Engineer: The target is an endonuclease from Gammaproteobacteria: MNWSVYIIIASDHSLYTGITTDICRRWKQHSDGKGGARYFRGRKPTWLAYFEPGHDRSTASRREAEIKKWPKQKKQALLQSDSNQVSQLNGLLPTAT

The starting antibody Fv is: VH: EVQLQQSGAELVKPGASVKLSCTASGFTFTDYYIHWVKQRPEQGLEWIGRIYPGNGDTKYDPKFQGKATITADTSSNTAYLQLSSLTSEDTAVYYCARGAALGYWGQGTTLTVSS VL: DIVLTQSQKFMSTSVGDRVSVTCKASQNVYWFLAWYQQKPGQSPKALIYSASTRYSGVPDRFTGSGSGTDFTLTISNVQSEDLAEYFCQQSGPYPYTFGGGTKLEIK

Backbone model:
Amino acid sequence: MNWSVYIIIASDHSLYTGITTDICRRWKQHSDGKGGARYFRGRKPTWLAYFEPGHDRSTASRREAEIKKWPKQKKQALLQSDSNQVSQLNGLLPTAT
Amino acid sequence: EVQLQQSGAELVKPGASVKLSCTASGFTFTDYYIHWVKQRPEQGLEWIGRIYPGNGDTKYDPKFQGKATITADTSSNTAYLQLSSLTSEDTAVYYCARGAALGYWGQGTTLTVSS
Amino acid sequence: DIVLTQSQKFMSTSVGDRVSVTCKASQNVYWFLAWYQQKPGQSPKALIYSASTRYSGVPDRFTGSGSGTDFTLTISNVQSEDLAEYFCQQSGPYPYTFGGGTKLEIK
């Protein structure tokens, strides 16, 4: 139950969905360009916009795959929904513009 | 059901302070932003600031820094707005609202500052 | 601060009509734009968030559209109970800001 689903807003205004066991480490990897996703080779992570903790690896992977299939509008709405727990990370990570 | 119950109307004199309350029920108080919004007929709606009760993190509109203090008491599920050095410009209805997009609103508290 | 301009302060319409309320942001707010309805003597009621997503219980005749700086709330098949003031609000960069409002009158 230490897996989380997250969404990052990138510098080109696109949405990156991922999963991790350590959101602080994963953010640093993406922002530093060392060990981060290829997605951030041509664009910067701007802020962490979504955080959904309390998964195991299997449930996180299924949730990630589900979200990735959604149209952009539905992903955008998710960021402002009650399922978003990103406020737990205020002061720890860039969670707002 | 999500509810935000606000304290009753206040009539106060200039120079005093007041503390308005917003008591939450029907959701986990520590998981959601609580915002405060001021409404006056000529100036419309103004965002004062917000608190995340889970860690006490606050953000204010700079116009209200020094005027407004937002706090939360997690044992009573209550957010507070304290307004200091009251003037006639503080006469307004004050709302609390929950969520990143201010999806749920309290009923409002009317504050009248009268000399 | 991001200024939200609702250029029409008053609008008059009839039951059954289609009306559009506009909101222009002074800077890009992406999709972080909400719409509220406020009836006389009541607190604001949230209609739309994230530019186009309705809250549960909001009739589908209320439609939000736009992104970036230009946003529209469209009310189709206007009903007499839609007599209200409508506000836009941005929840992107702090401080959050509201539009000046548009009062809709029903003939």

Where does it sit?

Analyst: Against helical residues including Gln76, Gln80 and Ser87, loop residues Asp82 and Asn90, and strand residues Ile9, His13 and Leu15. Binder residues carry VH or VL, numbered sequentially along each chain; all others are the target's. Every structure, and every verdict on binding, is computed rather than measured. The best design so far is the reference.

Engineer: Round one puts histidine in place of VH Ala100, in CDR-H3, which only grazes Gln80. Does the binder hold on differently?

Analyst: Yes, it is predicted to hold far better, and becomes the reference. Histidine lies against Gln80 and Asn84 and hydrogen-bonds to the Asn84 backbone, apparently filling polar space that alanine cannot reach.

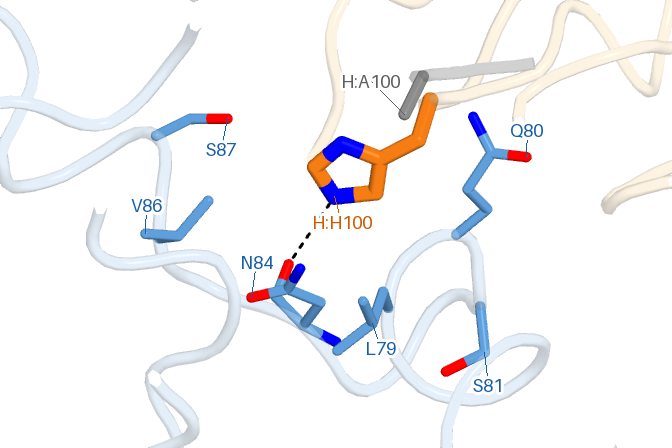
Histidine replacing VH Ala100 near Gln80 and Asn84, with the old side chain gray, the new orange and target residues blue. These views use one predicted model apiece and draw its polar contacts as dashes; some don't hold up in repeat predictions, and the text doesn't count them.

Engineer: Next, histidine in place of VL Phe32, which touches Trp47 and Gln80, and threonine in place of VL Ser50, hydrogen-bonded to Gln80. How is binding affected?

Analyst: Its computed favourability drops sharply, with no dependable pose. A more polar ring or a crowding methyl group could be responsible.

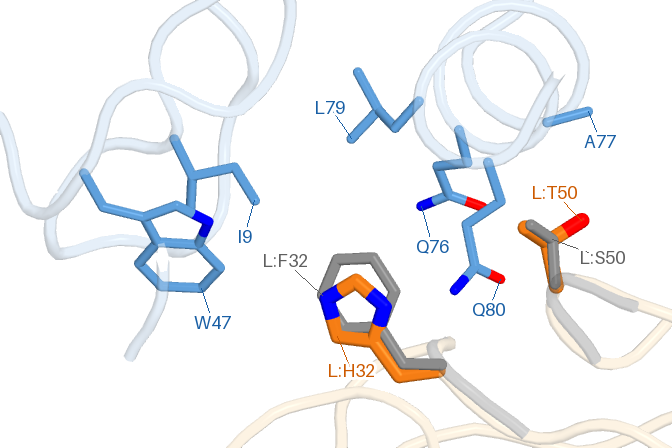
VL His32 and VL Thr50 overlaid on the earlier pose, near Trp47 and Gln80.

Engineer: VH Arg98 forms a salt bridge with Asp82. How does asparagine in its place compare?

Analyst: Its predicted affinity falls far short of the reference, and its placement is uncertain. A short, neutral amide cannot make that bridge.

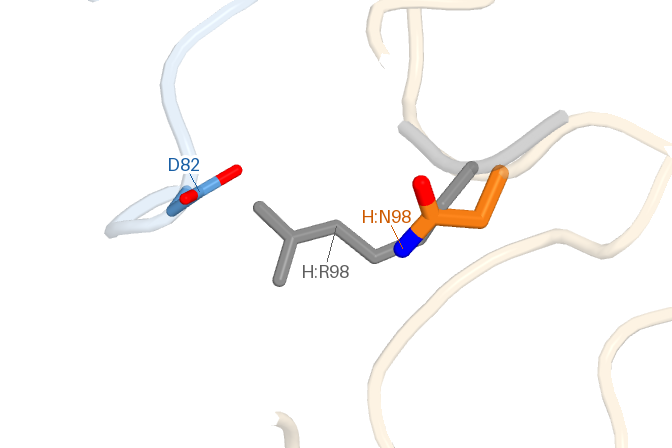
Asparagine replacing VH Arg98, with Asp82.

Engineer: Does lysine in place of VH Arg98 change the hold?

Analyst: Not really; the prediction is about the same, so arginine stays. Lysine keeps the Asp82 bridge, suggesting that a long, positive side chain is what matters.

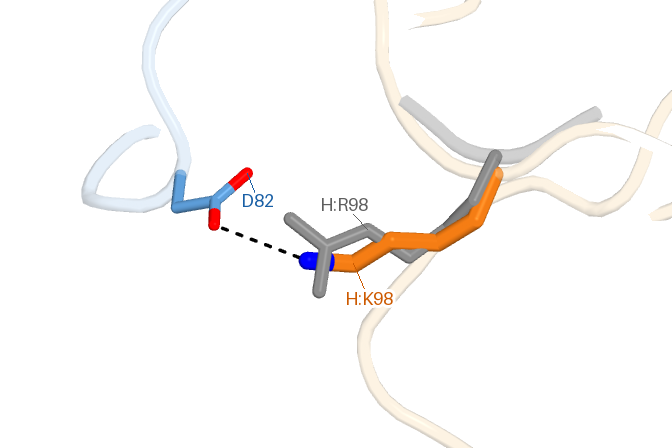
Lysine replacing VH Arg98, with Asp82.

Engineer: What about asparagine in place of VH Asp57, hydrogen-bonded to Asn90, with lysine in place of VH His100, against Gln80 and Asn84?

Analyst: Predicted favourability goes up, and both edits join the reference. VH Lys100 keeps those neighbours and hydrogen-bonds to Ser87, Thr97 and, through its backbone, Asp82. VH Asn57 merely brushes Gln88, while VH Tyr33 trades Ser87 and Asn90 for Gln88. Added positive charge may suit the region around Asp82, but neither edit is isolated.

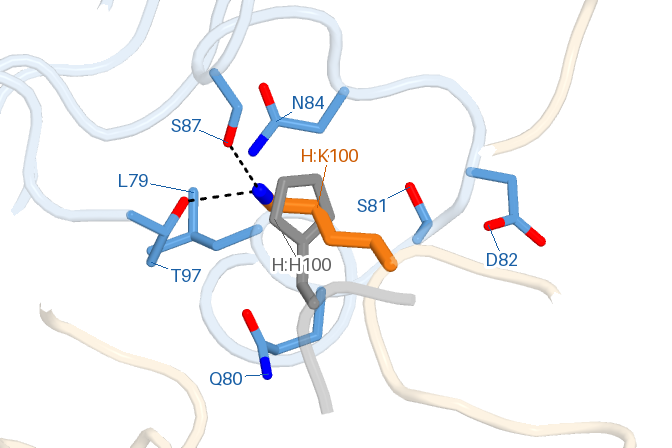
Lysine replacing VH His100, among Gln80, Asp82, Asn84, Ser87 and Thr97.

Engineer: VH Tyr32, in CDR-H1, rests against Asp82. How does histidine in its place compare?

Analyst: It closely matches the reference in predicted affinity and is not kept. It adds a hydrogen bond to Asp82, but losses elsewhere, including VH Lys100's bond to Ser87, may offset that.

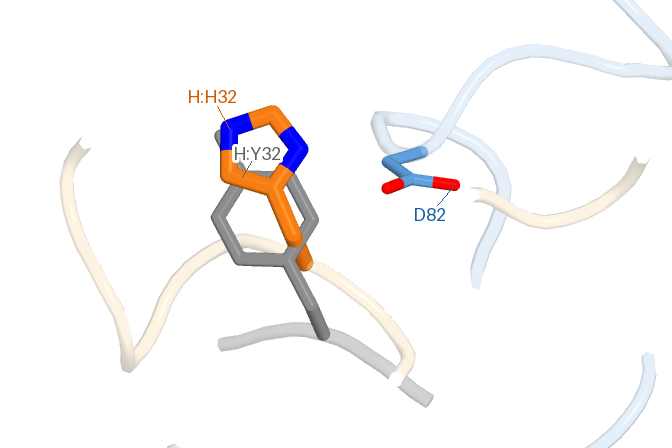
Histidine replacing VH Tyr32, beside Asp82.

Engineer: Now glycine in place of VH Tyr33, bonded to Gln88, and phenylalanine in place of framework residue VL Tyr49, against Ala77 and Gln80. Does the hold change?

Analyst: Yes, the modelled hold is far weaker, and the pose changes. VH Gly33 makes a backbone bond with Thr97, and VL Phe49 has no lasting contact. Either tyrosine may help set the orientation.

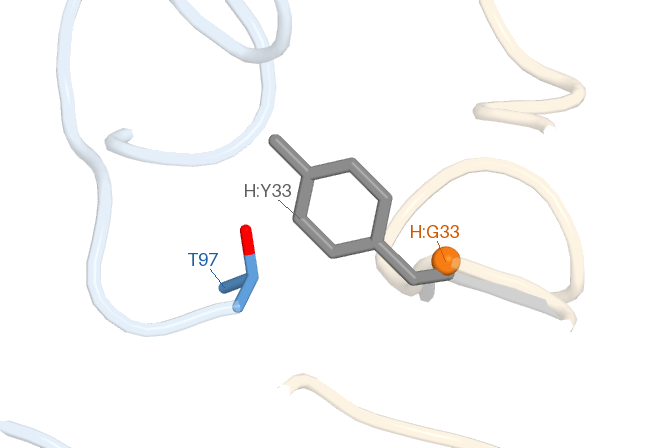
Glycine replacing VH Tyr33 near Thr97, with the old binder overlaid on the new pose.

Engineer: VH Gly99 just brushes Asp82. What does aspartate in its place do?

Analyst: Computed favourability falls steeply, and no reliable pose emerges. Like charges probably repel, or the loop needs glycine's flexibility.

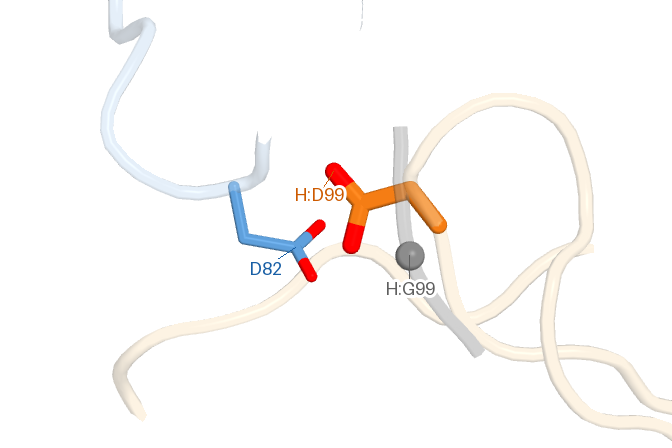
Aspartate replacing VH Gly99, overlaid on the earlier pose near Asp82.

Engineer: How about histidine in place of VH Asp31, which has no stable contact, with serine in place of VH Tyr33, the Gln88 partner?

Analyst: Predicted affinity falls far below the reference, with the pose unresolved. Shrinking VH Tyr33 is again the suspect, though both times another edit accompanies it.

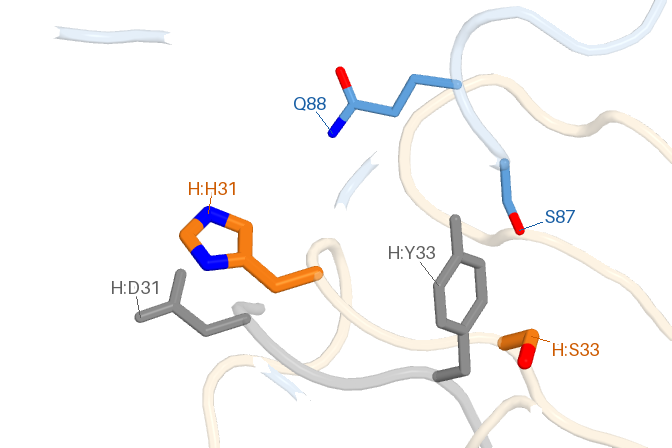
VH Ser33 and VH His31, shown with Ser87 and Gln88.

Engineer: VH Ala101 lightly touches Gln80. Does tyrosine in its place alter the hold?

Analyst: Yes, it is expected to hold far worse, with no trustworthy placement. There is probably no room for a ring.

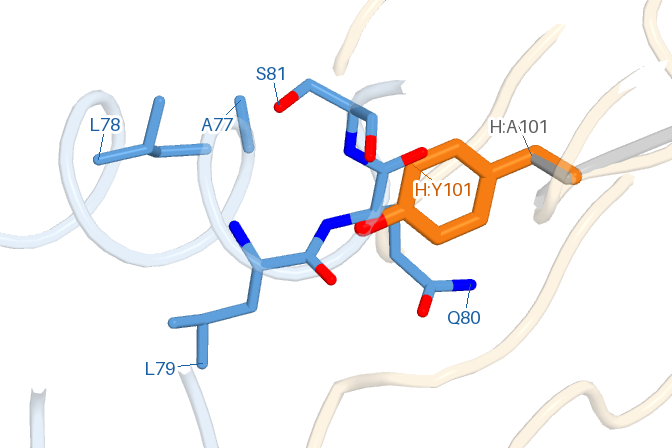
Tyrosine replacing VH Ala101, overlaid on the earlier pose near Ala77 and Gln80.

Engineer: VL Phe32 now meets Ile9, Leu79, Gln80, Ala96 and Thr97, and VL Thr53 meets Ala77. What happens with tryptophan in place of the first and tyrosine in place of the second?

Analyst: Modelled favourability drops a long way, and the pose becomes uncertain. Either larger side chain could overcrowd the interface.

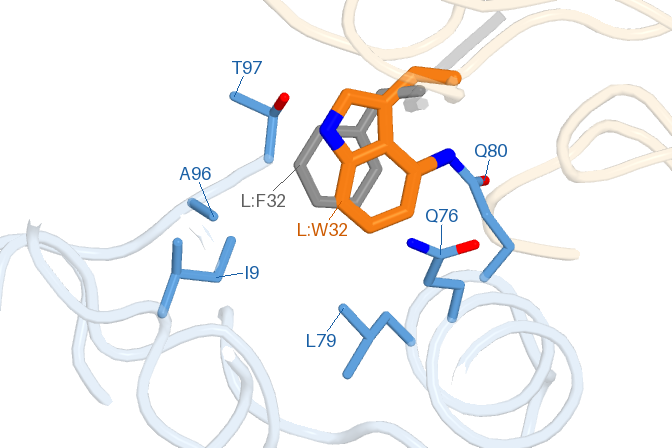
Tryptophan replacing VL Phe32, near Ile9, Leu79, Gln80 and Ala96.

Engineer: Take histidine in place of VH Tyr32 again, beside Asp82, with isoleucine in place of VL Val29, which has no regular target contact. How does that compare?

Analyst: It outperforms the reference in predicted affinity, and both edits carry forward. VH His32 bonds to Asp82, and VH Tyr33 gains bonds to Asp82 and Asn84, much as with histidine alone. That points to VL Ile29, alone or in combination. It makes no steady contact, so the contacts don't explain the gain; it may brace CDR-L1.

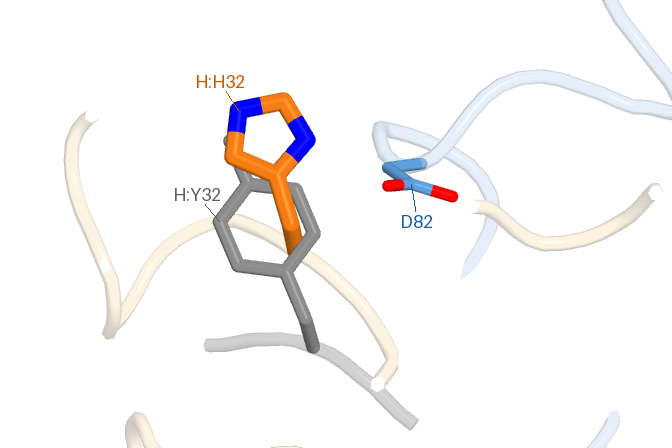
Histidine replacing VH Tyr32, next to Asp82.

Engineer: VL Tyr30 lies against Ile9, His13 and Trp47, hydrogen-bonding to Trp47. Does aspartate in its place hold differently?

Analyst: Yes, it is predicted to lose some hold. Aspartate bonds to His13 but gives up the packing, so covering this largely nonpolar patch seems worth more.

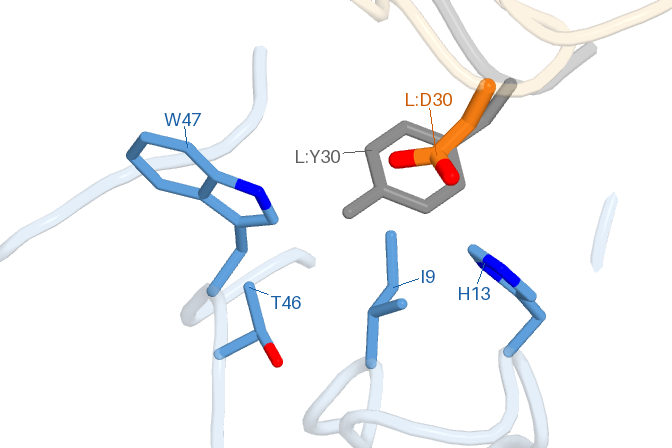
Aspartate replacing VL Tyr30, near Ile9, His13 and Trp47.

Engineer: Consider proline in place of VL Trp31, which covers Ile9, Leu15, Gln76 and Leu79, and glutamine in place of VL Tyr94, bonded to Ser87. What is the effect?

Analyst: Computed favourability goes down. Proline only skims Gln76, glutamine only skims Ser87, and VL Tyr30 loses its Trp47 bond. Lost aromatic packing is the likely cost, at either site or both.

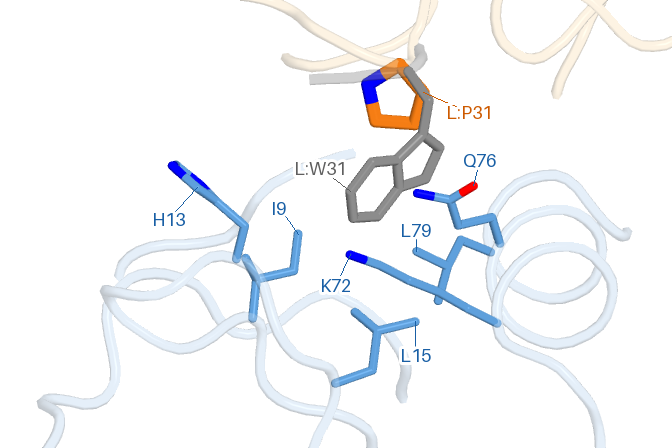
Proline replacing VL Trp31, near Ile9, Leu15, Gln76 and Leu79.

Engineer: VL Tyr96, in CDR-L3, hardly reaches Thr97. How does serine in its place compare?

Analyst: It falls far short in predicted affinity. Serine gains packing and a backbone bond with Thr97, but VH Ala101 loses Gln80 and VL Tyr30 loses its Trp47 bond. The ring may support the surrounding loops where VH meets VL.

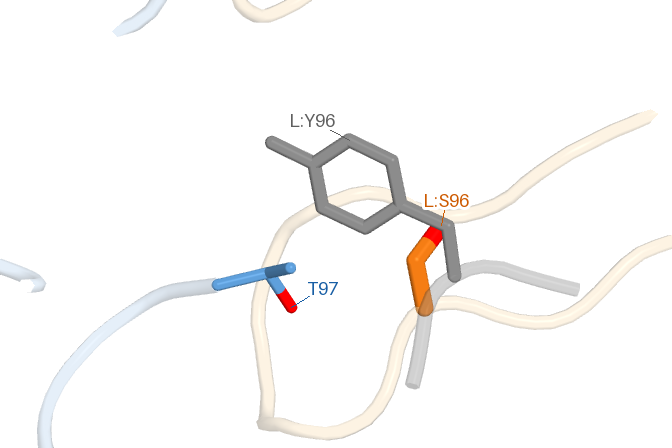
Serine replacing VL Tyr96, beside Thr97.

Engineer: Suppose tryptophan goes in place of VL Phe32, in its pocket by Leu79, with glycine in place of VL Ser52, bonded to Gln73. Does the hold change?

Analyst: Yes, the predicted hold is much weaker. Tryptophan keeps Ile9, Gln80 and Ala96 but loses Leu79 and Thr97, while glycine bonds to Gln73 through its backbone. Tryptophan may fit poorly, though it never appears alone.

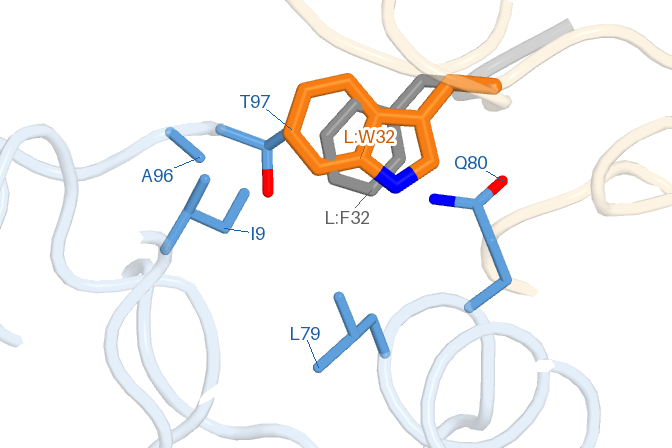
Tryptophan replacing VL Phe32, with Ile9, Leu79, Gln80, Ala96 and Thr97.

Engineer: And asparagine in place of VL Tyr49, against Ala77 and Gln80, with arginine in place of VL Ser50, now bonded to the Gln76 backbone?

Analyst: Computed favourability goes down sharply. Asparagine scarcely reaches Gln80, arginine lies along Gln76, Ala77 and Gln80 without serine's bond, and VL Ser52 loses its Gln73 bond. The pair probably fits this helix less closely.

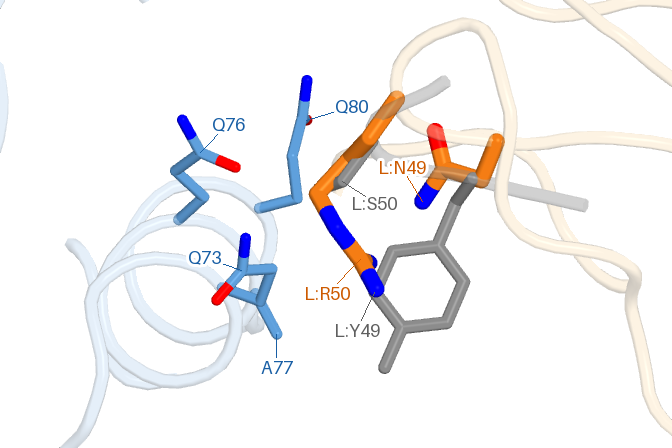
VL Arg50 and VL Asn49 beside Gln73, Gln76, Ala77 and Gln80.

Engineer: Which design is best overall?

Analyst: The round twelve design, with VH His32, VH Asn57, VH Lys100 and VL Ile29. It is predicted to bind far better than the start, through a confidently modelled interface: VH: EVQLQQSGAELVKPGASVKLSCTASGFTFTDHYIHWVKQRPEQGLEWIGRIYPGNGNTKYDPKFQGKATITADTSSNTAYLQLSSLTSEDTAVYYCARGKALGYWGQGTTLTVSS VL: DIVLTQSQKFMSTSVGDRVSVTCKASQNIYWFLAWYQQKPGQSPKALIYSASTRYSGVPDRFTGSGSGTDFTLTISNVQSEDLAEYFCQQSGPYPYTFGGGTKLEIK

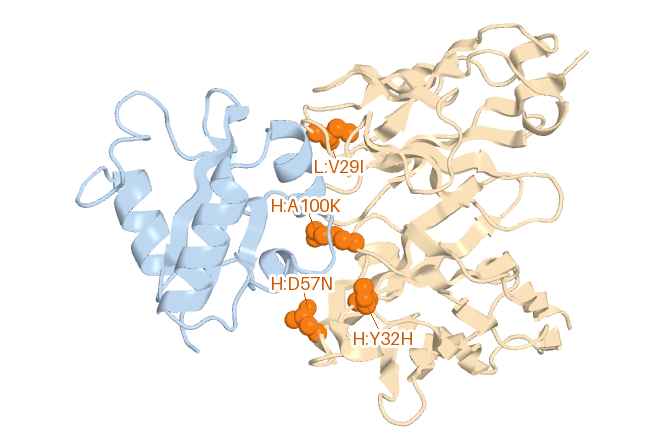
The final complex, target pale blue and binder pale orange, with changed side chains as orange spheres.

Engineer: So what does this target want?

Analyst: The predictions favour aromatics at VL Tyr30, VL Trp31 and VL Phe32, covering Ile9, Leu15, Trp47 and Leu79. Along the Gln73 to Gln80 helix, they favour keeping VL Tyr49 and small hydroxyl residues such as VL Ser50 and VL Ser52. Around Asp82 and Asn84, they favour hydrogen-bond donors, especially histidine or lysine at VH 100, with VH Tyr33 reaching Gln88. Arginine or lysine suits VH 98, although its salt bridge is not among the final contacts.

They disfavour an acid at VH 99, a bulky ring at VH 101, and shrinking VL Tyr96. Paired edits also caution, less firmly, against replacing VL Phe32 or shrinking VH Tyr33.